# Designing a minibinder against a Nocardioidaceae glycosyl transferase

The surface covered by the starting binder had two main parts: a strand at the beginning of the target chain, with backbone available for pairing, and a neighbouring helix bearing hydrophobic side chains flanked by positive charges. The target was a glycosyl transferase family 1 domain-containing protein from Nocardioidaceae, possibly one domain of it. All structures and binding outcomes described here were computed, and none came from an assay.

Target sequence: MLHVHWTSPVTSGCQDADEAWAKAARFEDVLTGVRSRGADVIWTVHNSIAHEADHMDVELAVAKTLARHATRIIRINPATIEETAAYYTLPPEKVVDLPHSSYLGVYPDGGDDVASRERIGVPQGVPTVGFIGQIRAYKGLDVLCRAVEIAARTVPDLTFVVAGKVVPAEDHQTVEAMLSASNIVKRLEFVETADFSDWMRASDVVALPYRRILNSGSLLAAGTFGRTALIPEGTPIARQFAEQPWVVTYPPEPDEPAALAAAIVEALEGREERRRAAHLYTRAYTPYDMSRDYLRLLESLADAAELAA

Starting binder, 72 residues: MDYKEIVGYTSDLHGDNFIELIADKNGKLYIKEKEKGKSSEKVESLKDIDELFDLILKYHEEKGVVITLIFI

Structure prediction before any mutation:
């Protein structure tokens, strides 16, 4: 069995369109070869399209090739077929649901909020908003910096917690300059799995200001740590979590910084009720449950192969 | 998420071997093999994506395997 998640490496580093098409053709030969040997192909759809591809037409062709050759297509977000339909068709008869689990038991349980704040240098007893992950200066961080400035007018001890690698690396000084305020605790380097829990526990609320997102591991990580996530409304993920009190949405139009600032203040209120809701949600579908359901899918494919033999 | 580690599956339903594809921060590709019950792992660099394609097909000829491709 071959299980494919992301497809961007198929054409990564190609110098021109001819090379990119040759790699896509070679990838189709691999899929055909795997299937002709009696093995299944599974594709998990993480995104509706590749966000930043040098050869977008080739990326779409690769997605269409996977849709043709896949035995099963894993859907994480219920809206996946609808969201991909603008670009390519997912055959509904191949689609199976395998939701993203929580991260319960995945990250080291290395203490409490007090200990985590001490380790990373966040003041005790102050309200915090966190941004943890890859940092892009003009794809959310700029909006969030402005929102924190606005929110600090009504929450004067509000602390901004920022951890992650700056992408691209040449933007590091720009991001440093954006994060110069005294109410910011930052570490602009890759966050190792062992340290991730400290940054999450230091954050009362977690901002995910991404407008083009189908699925988010960071959202489920925030929920696993009992933290309210802040996301733009009008996205497939916002619709998926619309009933969850630990997910607060904000309108990205007409004034995104002001809307996000209001969402920060709202999310800091009622934190105890929101944390209870996150706890209930994240214990309903754990990594064990997801692994069990994936194994059942593999067993169903193996049983079908035995009957065909 | 960085390219430092990719979650692999067992190469068959018996769980005897599994193979992970790993990319580093520069996009350099590696293949990691771990045999069940061994404490050591074999890690080999791949020249390019074509070498990975050849290995995928080779593993499906010589062994009934489960291969998971996770590129971030």
């Amino acid at each position: 069995m071959l299980h494919v998640h992301w497809t961007s490496p198929v054409t990564s580093g190609c110098q021109d369109a001819d090379e990119a098409w040759a790699k896509a053709a070679r990838f189709e030969d691999v899929l055909t070869g795997v299937r002709s040997r009696g093995a299944d192909v599974i594709w998990t759809v993480h995104n509706s399209i590749a966000h930043e591809a040098d050869h977008m037409d080739v990326e779409l062709a690769v997605a269409k090739t996977l849709a043709r050759h896949a035995t099963r297509i894993i859907r994480i977000n219920p809206a996946t077929i609808e969201e991909t339909a603008a670009y390519y068709t997912l055959p509904p008869e191949k689609v199976v649901d395998l939701p993203h689990s929580s991260y319960l038991g995945v990250y080291p349980d290395g203490g409490d909020d007090v200990a985590s704040r001490e380790r990373i240098g966040v003041p005790q007893g102050v309200p915090t908003v966190g941004f943890i992950g890859q940092i892009r200066a003009y794809k959310g961080l700029d909006v969030l910096c402005r929102a924190v400035e606005i929110a600090a007018r009504t929450v004067p001890d509000l602390t901004f917690v920022v951890a992650g690698k700056v992408v691209p690396a040449e933007d590091h000084q720009t991001v440093e300059a954006m994060l110069s305020a005294s109410n910011i605790v930052k570490r602009l380097e890759f966050v190792e799995t062992a340290d991730f829990s400290d940054w999450m526990r230091a954050s009362d609320v977690v901002a995910l200001p991404y407008r083009r997102i189908l699925n988010s591991g960071s959202l489920l990580a925030a929920g696993t740590f009992g933290r309210t996530a802040l996301i733009p409304e009008g996205t497939p993920i916002a619709r998926q979590f619309a009933e969850q009190p630990w997910v607060v949405t904000y309108p990205p139009e007409p004034d995104e910084p002001a809307a996000l600032a209001a969402a920060i203040v709202e999310a800091l209120e009622g934190r105890e009720e929101r944390r209870r809701a996150a706890h209930l949600y994240t214990r309903a579908y754990t990594p064990y449950d997801m692994s069990r359901d994936y194994l059942r899918l593999l067993e169903s494919l193996a049983d079908a192969a035995e009957l065909a033999a | 998420m960085d390219y430092k580690e990719i979650v692999g599956y067992t190469s068959d339903l018996h769980g005897d071997n599994f193979i992970e594809l790993i990319a580093d921060k520069n996009g350099k590709l590696y293949i990691k093999e771990k045999e069940k019950g061994k404490s050591s792992e074999k890690v080999e660099s791949l020249k390019d994506i074509d070498e990975l394609f050849d290995l995928i097909l080779k593993y499906h000829e010589e062994k009934g395997v489960v291969i998971t491709l996770i590129f971030i």

The binder's fourth strand paired with target Met1 to His5, and its second helix lay along target Lys23 to Arg37. Each mutant was compared with the template, meaning the best design so far.

## 1. D2Y and D54P

Once D2Y and D54P were introduced, the design became a far weaker predicted binder. Binder Asp2 had touched target Phe190, and binder Asp54 had formed a salt bridge with target Arg26. The mutant could not be placed reliably, but proline removed that charge and probably distorted the second helix.

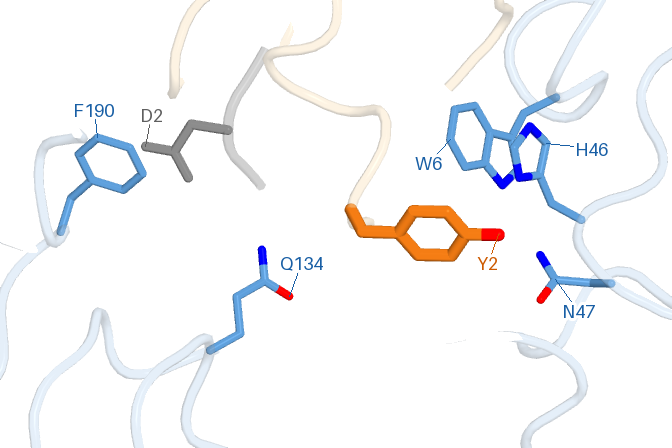
D2Y overlaid on the template's pose, with the old side chain gray, the new one orange, and target residues including Trp6, His46 and Phe190 blue. Only one of the repeated predictions is pictured each time, with dashes for its possible hydrogen bonds; some don't hold up in repeat predictions, and the text doesn't count them.

## 2. F53Q and E61K

F53Q with E61K yielded a binder expected to grip far less firmly than the template. Binder Phe53 had rested against target Arg26, Phe27 and Val30, while binder Glu61 had paired with target Arg37. No dependable pose emerged. Glutamine plausibly suited the hydrophobic patch poorly, and lysine may have repelled the arginine.

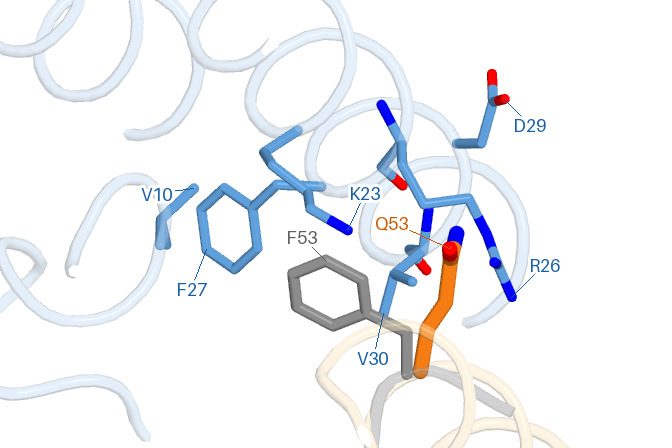
F53Q overlaid on the template's pose, near target Arg26, Phe27 and Val30.

## 3. F53Y and L69F

Adding F53Y and L69F was predicted to make binding weaker. Binder Leu69 had fitted against target Leu2 and Val4, and binder Phe53 against the target helix. Both replacements were larger, so crowding was a possible cause, although the mutant's placement was too uncertain to show it.

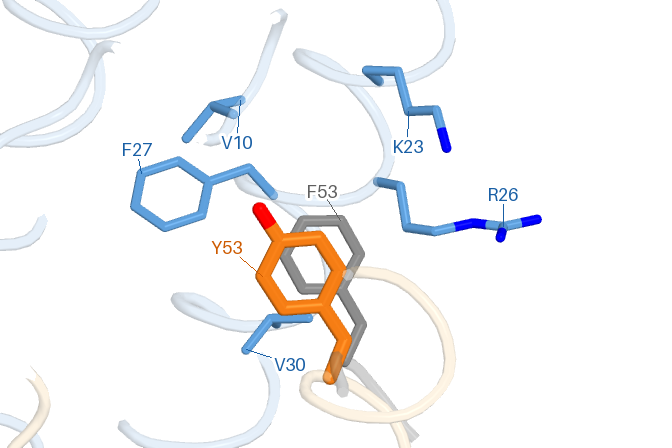
F53Y beside target Arg26, Phe27 and Val30.

## 4. L57R and V66S

L57R with V66S was predicted to weaken binding greatly. Binder Leu57 had covered target Val30 and Gly33, and binder Val66 had touched target Met1. New contacts could not be assigned, but charged and polar side chains presumably matched these nonpolar partners poorly.

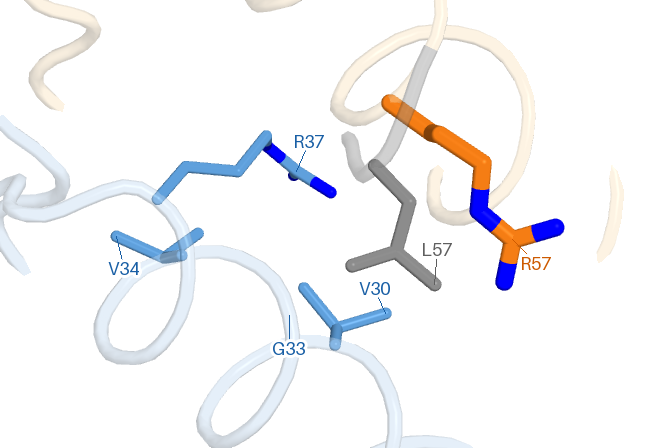
L57R beside target Val30, Gly33, Val34 and Arg37.

## 5. F53E and V65I

For F53E with V65I, the predicted outcome was a large loss of affinity, with no trustworthy pose. Binder Val65 had bonded to target Met1 through its backbone, which isoleucine could in principle also do. A charge replacing the ring of binder Phe53, against target Phe27 and Val30, seemed the likelier cause.

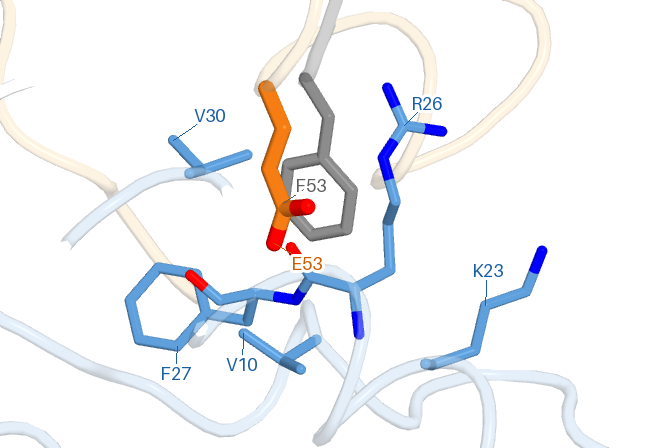
F53E overlaid on the template's pose, near target Arg26, Phe27 and Val30.

## 6. K4R and D50A

With K4R and D50A, modelled binding suffered severely. Binder Lys4 had made no lasting target contact, whereas binder Asp50 had formed a salt bridge with target Lys23. Alanine could not supply that bridge, a possible explanation, though the mutant's bound geometry remained unresolved.

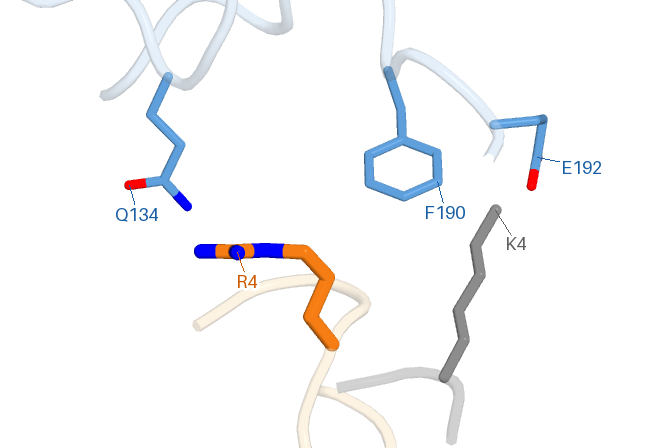
K4R overlaid on the template's pose, with target Gln134, Phe190 and Glu192.

## 7. H60E and F71V

Once H60E and F71V were introduced, predicted binding became neither appreciably tighter nor weaker, and the template stayed. Binder Glu60 kept the hydrogen bond to the backbone of target Met1 but touched target Ala39 instead of Val34. Binder Val71, like the phenylalanine, met target Trp6 and Pro9. The pose shifted, bringing binder Tyr3 onto target His5 and Met290, which perhaps offset the lost contact between binder Ile70 and target Trp6.

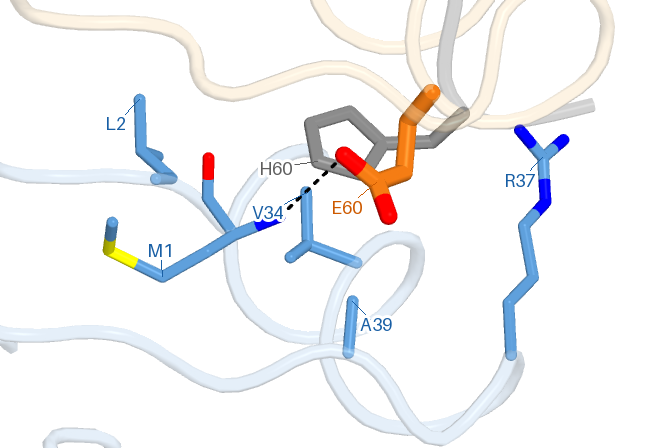
H60E beside target Met1, Val34 and Ala39.

## 8. N26T and L69E

N26T with L69E yielded a binder expected to grip about as firmly as the template, and neither was kept. Binder position 26 still made no stable target contact. Binder Glu69 gave up leucine's packing with target Leu2 and Val4, instead lying against target His3 and His5 and hydrogen bonding to the latter. Backbone pairing with target Met1 passed from binder Val65 and Ile67 to Val66 and Thr68, suggesting that the strand slipped to accommodate the charge.

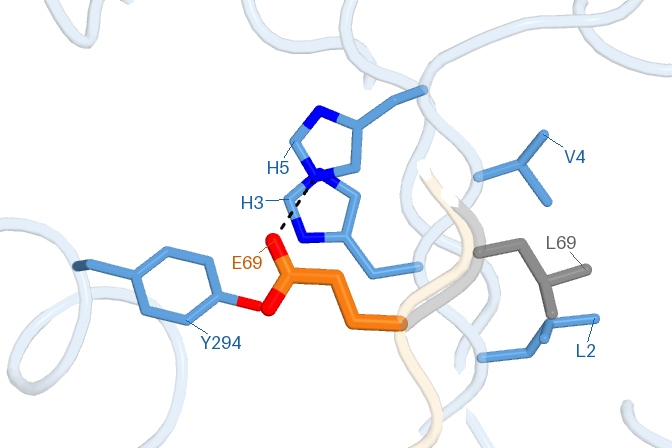
L69E beside target Leu2, His3, Val4 and His5.

## 9. I67F and T68P

Adding I67F and T68P made computed binding weaker and left the pose uncertain. Binder Ile67 had paired with the backbone of target Met1 and His3 and touched Leu2, while binder Thr68 had met target His3. Proline, with its constrained backbone, may have disturbed the pairing, or phenylalanine may have been too bulky.

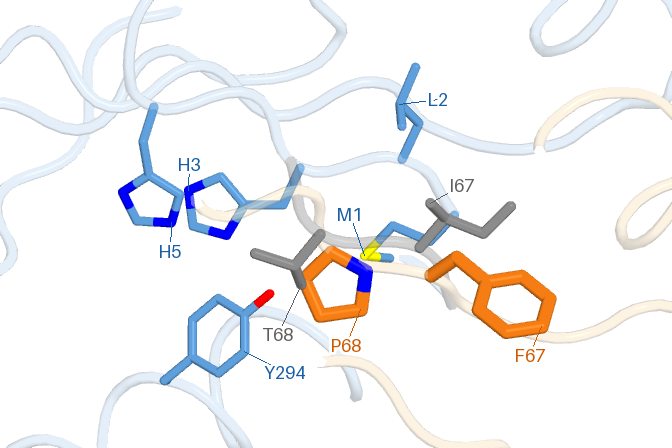
I67F and T68P beside target Met1, Leu2 and His3.

## 10. H60R and V66P

H60R with V66P was predicted to weaken binding. Binder His60 and Val66 had both engaged target Met1, by hydrogen bonding and packing respectively. No reliable complex was obtained, but proline could have deformed the strand, and arginine could have been repelled by target Arg37.

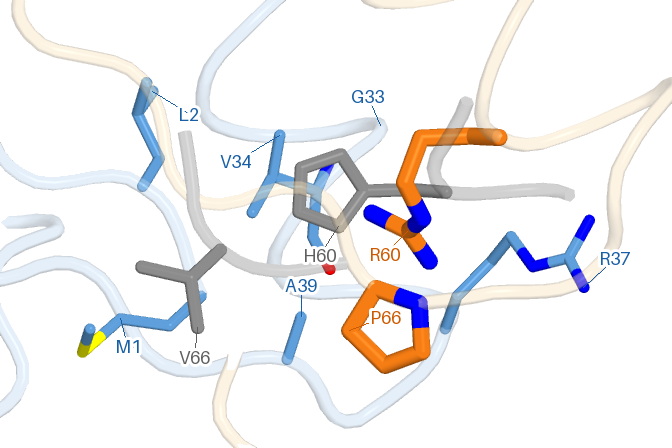
H60R and V66P beside target Met1, Val34 and Arg37.

## 11. I49V and F53A

For I49V with F53A, the prediction was a large loss of affinity. Binder Ile49 had leaned on target Lys23, and binder Phe53 on target Arg26, Phe27 and Val30. Shrinking both probably left the target helix poorly covered, although no convincing pose was available to confirm this.

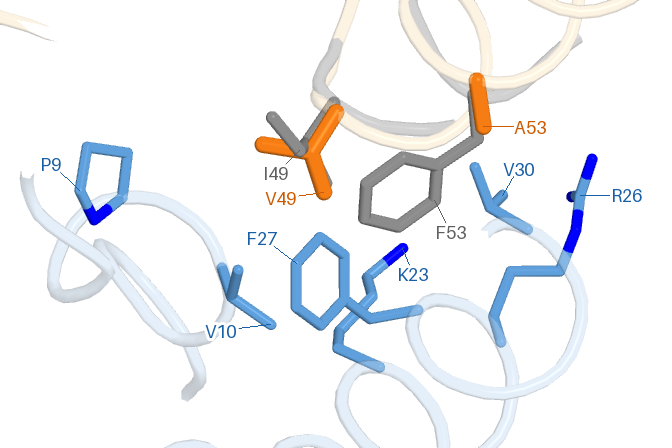
I49V and F53A overlaid on the template's pose, near target Lys23, Phe27 and Val30.

## 12. G15F and I49K

With G15F and I49K, predicted binding improved, and this mutant became the template. Binder Phe15 reached target Leu298, adding hydrophobic contact where glycine had held none. Binder position 49 left target Lys23, and its new lysine lay along target Pro9 and Val10, hydrogen bonding to the backbone of Pro9 and Ser12. A long chain tipped with a hydrogen bond donor plausibly suited that loop.

The pose also shifted. Binder Tyr3 met target His46, Ile76 and His100, while binder His60 and Val65 lost their bonds to target Met1. Neither substitution could be credited alone.

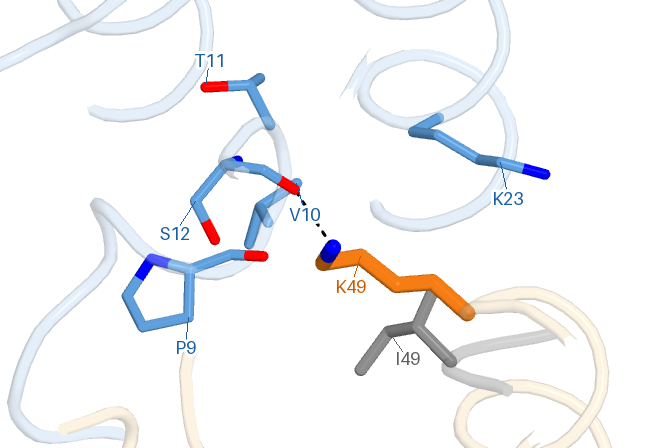
I49K with target Pro9, Val10, Ser12 and Lys23.

## 13. D50Q and F71H

Once D50Q and F71H were introduced, the design became a far weaker predicted binder, of uncertain placement. Binder Asp50 had bridged to target Lys23, and binder Phe71 had nestled against target Trp6, Pro9 and Val10. Losing the charge, making the ring more polar, or both could have been responsible.

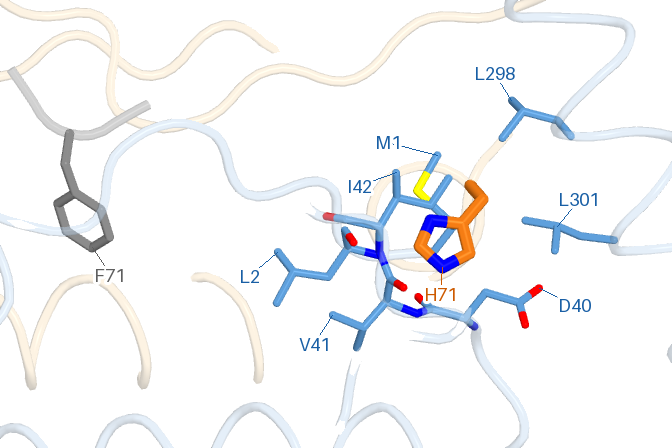
F71H overlaid on the template's pose, with target residues including Met1, Leu2, Val41 and Leu298.

## 14. L57P and F71L

L57P with F71L yielded a binder expected to grip less firmly than the template. Binder Pro57 only grazed target Arg37, where leucine had covered target Val30 and Gly33. Binder Leu71 retained none of phenylalanine's contacts with target Trp6, Pro9 and Val10. Two hydrophobic anchors thus appeared to loosen, and proline may also have bent the helix.

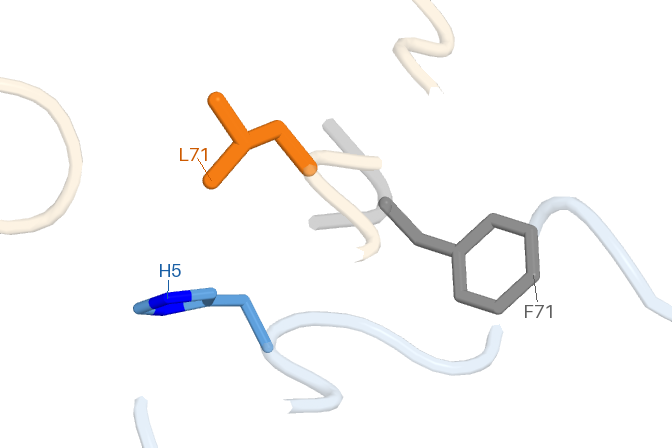
F71L with target His5, the template overlaid on the mutant's pose.

## 15. I6L and H14M

Adding I6L and H14M was predicted to make binding far tighter, and both joined the template. In the binder's first helix, Leu6 kept isoleucine's contact with target Tyr103 and added Pro287 and Met290. Binder Met14 settled against target Ser291, Tyr294 and Leu295, where histidine had merely brushed Ser291. Leucine's different branching and methionine's flexible, nonpolar chain probably fitted this largely hydrophobic face better, though their shares were not separated.

Elsewhere, binder Met1, Glu5 and Leu13 gained contacts with target Phe196, Thr193 and Tyr288 respectively, while some others, including binder Val7 with target His5, disappeared.

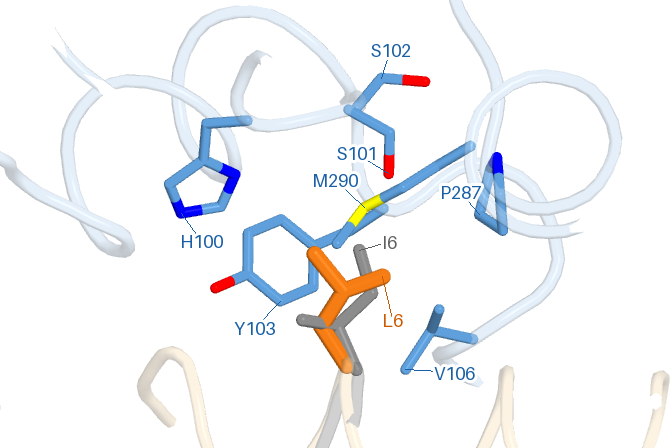
I6L beside target Tyr103, Pro287 and Met290.

## 16. I70L and I72F

I70L with I72F was predicted to weaken binding, so neither was kept. Binder Leu70 preserved contact with target His5 and Trp6, while binder Phe72 lost a faint touch on target Pro9. These small local changes did not explain the result. Lost contacts of binder Phe15, Asp48 and Phe71 with target Leu295, Lys23 and Val4, respectively, may have contributed.

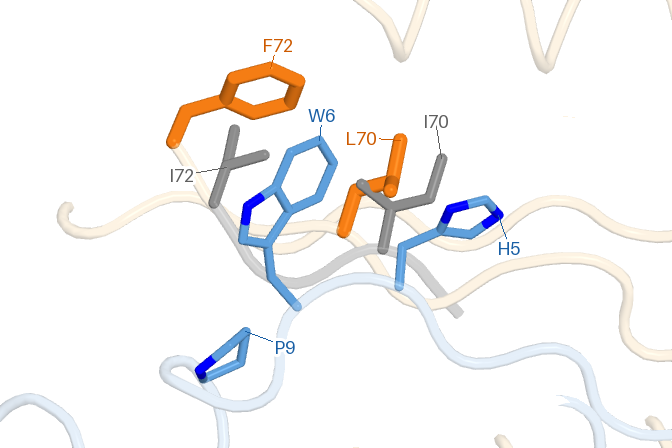
I70L and I72F beside target His5, Trp6 and Pro9.

## What the target wanted from a binder

The best design was mutant 15, which carried I6L, H14M, G15F and I49K and was predicted to bind far better than the start.

Final sequence: MDYKELVGYTSDLMFDNFIELIADKNGKLYIKEKEKGKSSEKVESLKDKDELFDLILKYHEEKGVVITLIFI

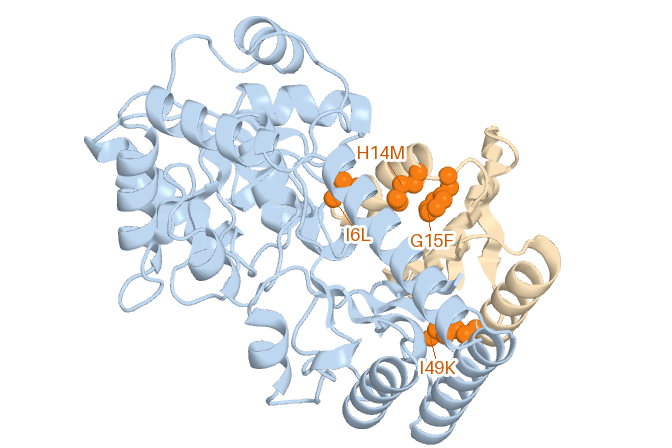
The final complex, with the target pale blue, the binder pale orange, and side chains that differ from the start as orange spheres.

The predictions favored a binder strand whose Ile67, Leu69 and Phe71 paired with the backbone of target Met1, His3 and His5. Binder Phe71 also packed around target Trp6 and Pro9, although valine there, like glutamate at 69, was tolerated in a mutant of the starting design.

On the binder's second helix, they favored hydrophobic Phe53, Ile56 and Leu57 around target Val30, bordered by acidic Asp50, Asp54 and Glu61 facing target Lys23, Arg26 and Arg37. The predicted gains came with binder Lys49 bonding to the target loop, and with nonpolar binder Leu6, Met14 and Phe15 covering the target helix from Pro287 to Leu298.

The predictions disfavored mutants that replaced binder Phe53, removed the acidic partners of the target's positive charges, or put proline in the second helix or pairing strand. Because substitutions always came in pairs, each single-position preference remained an inference.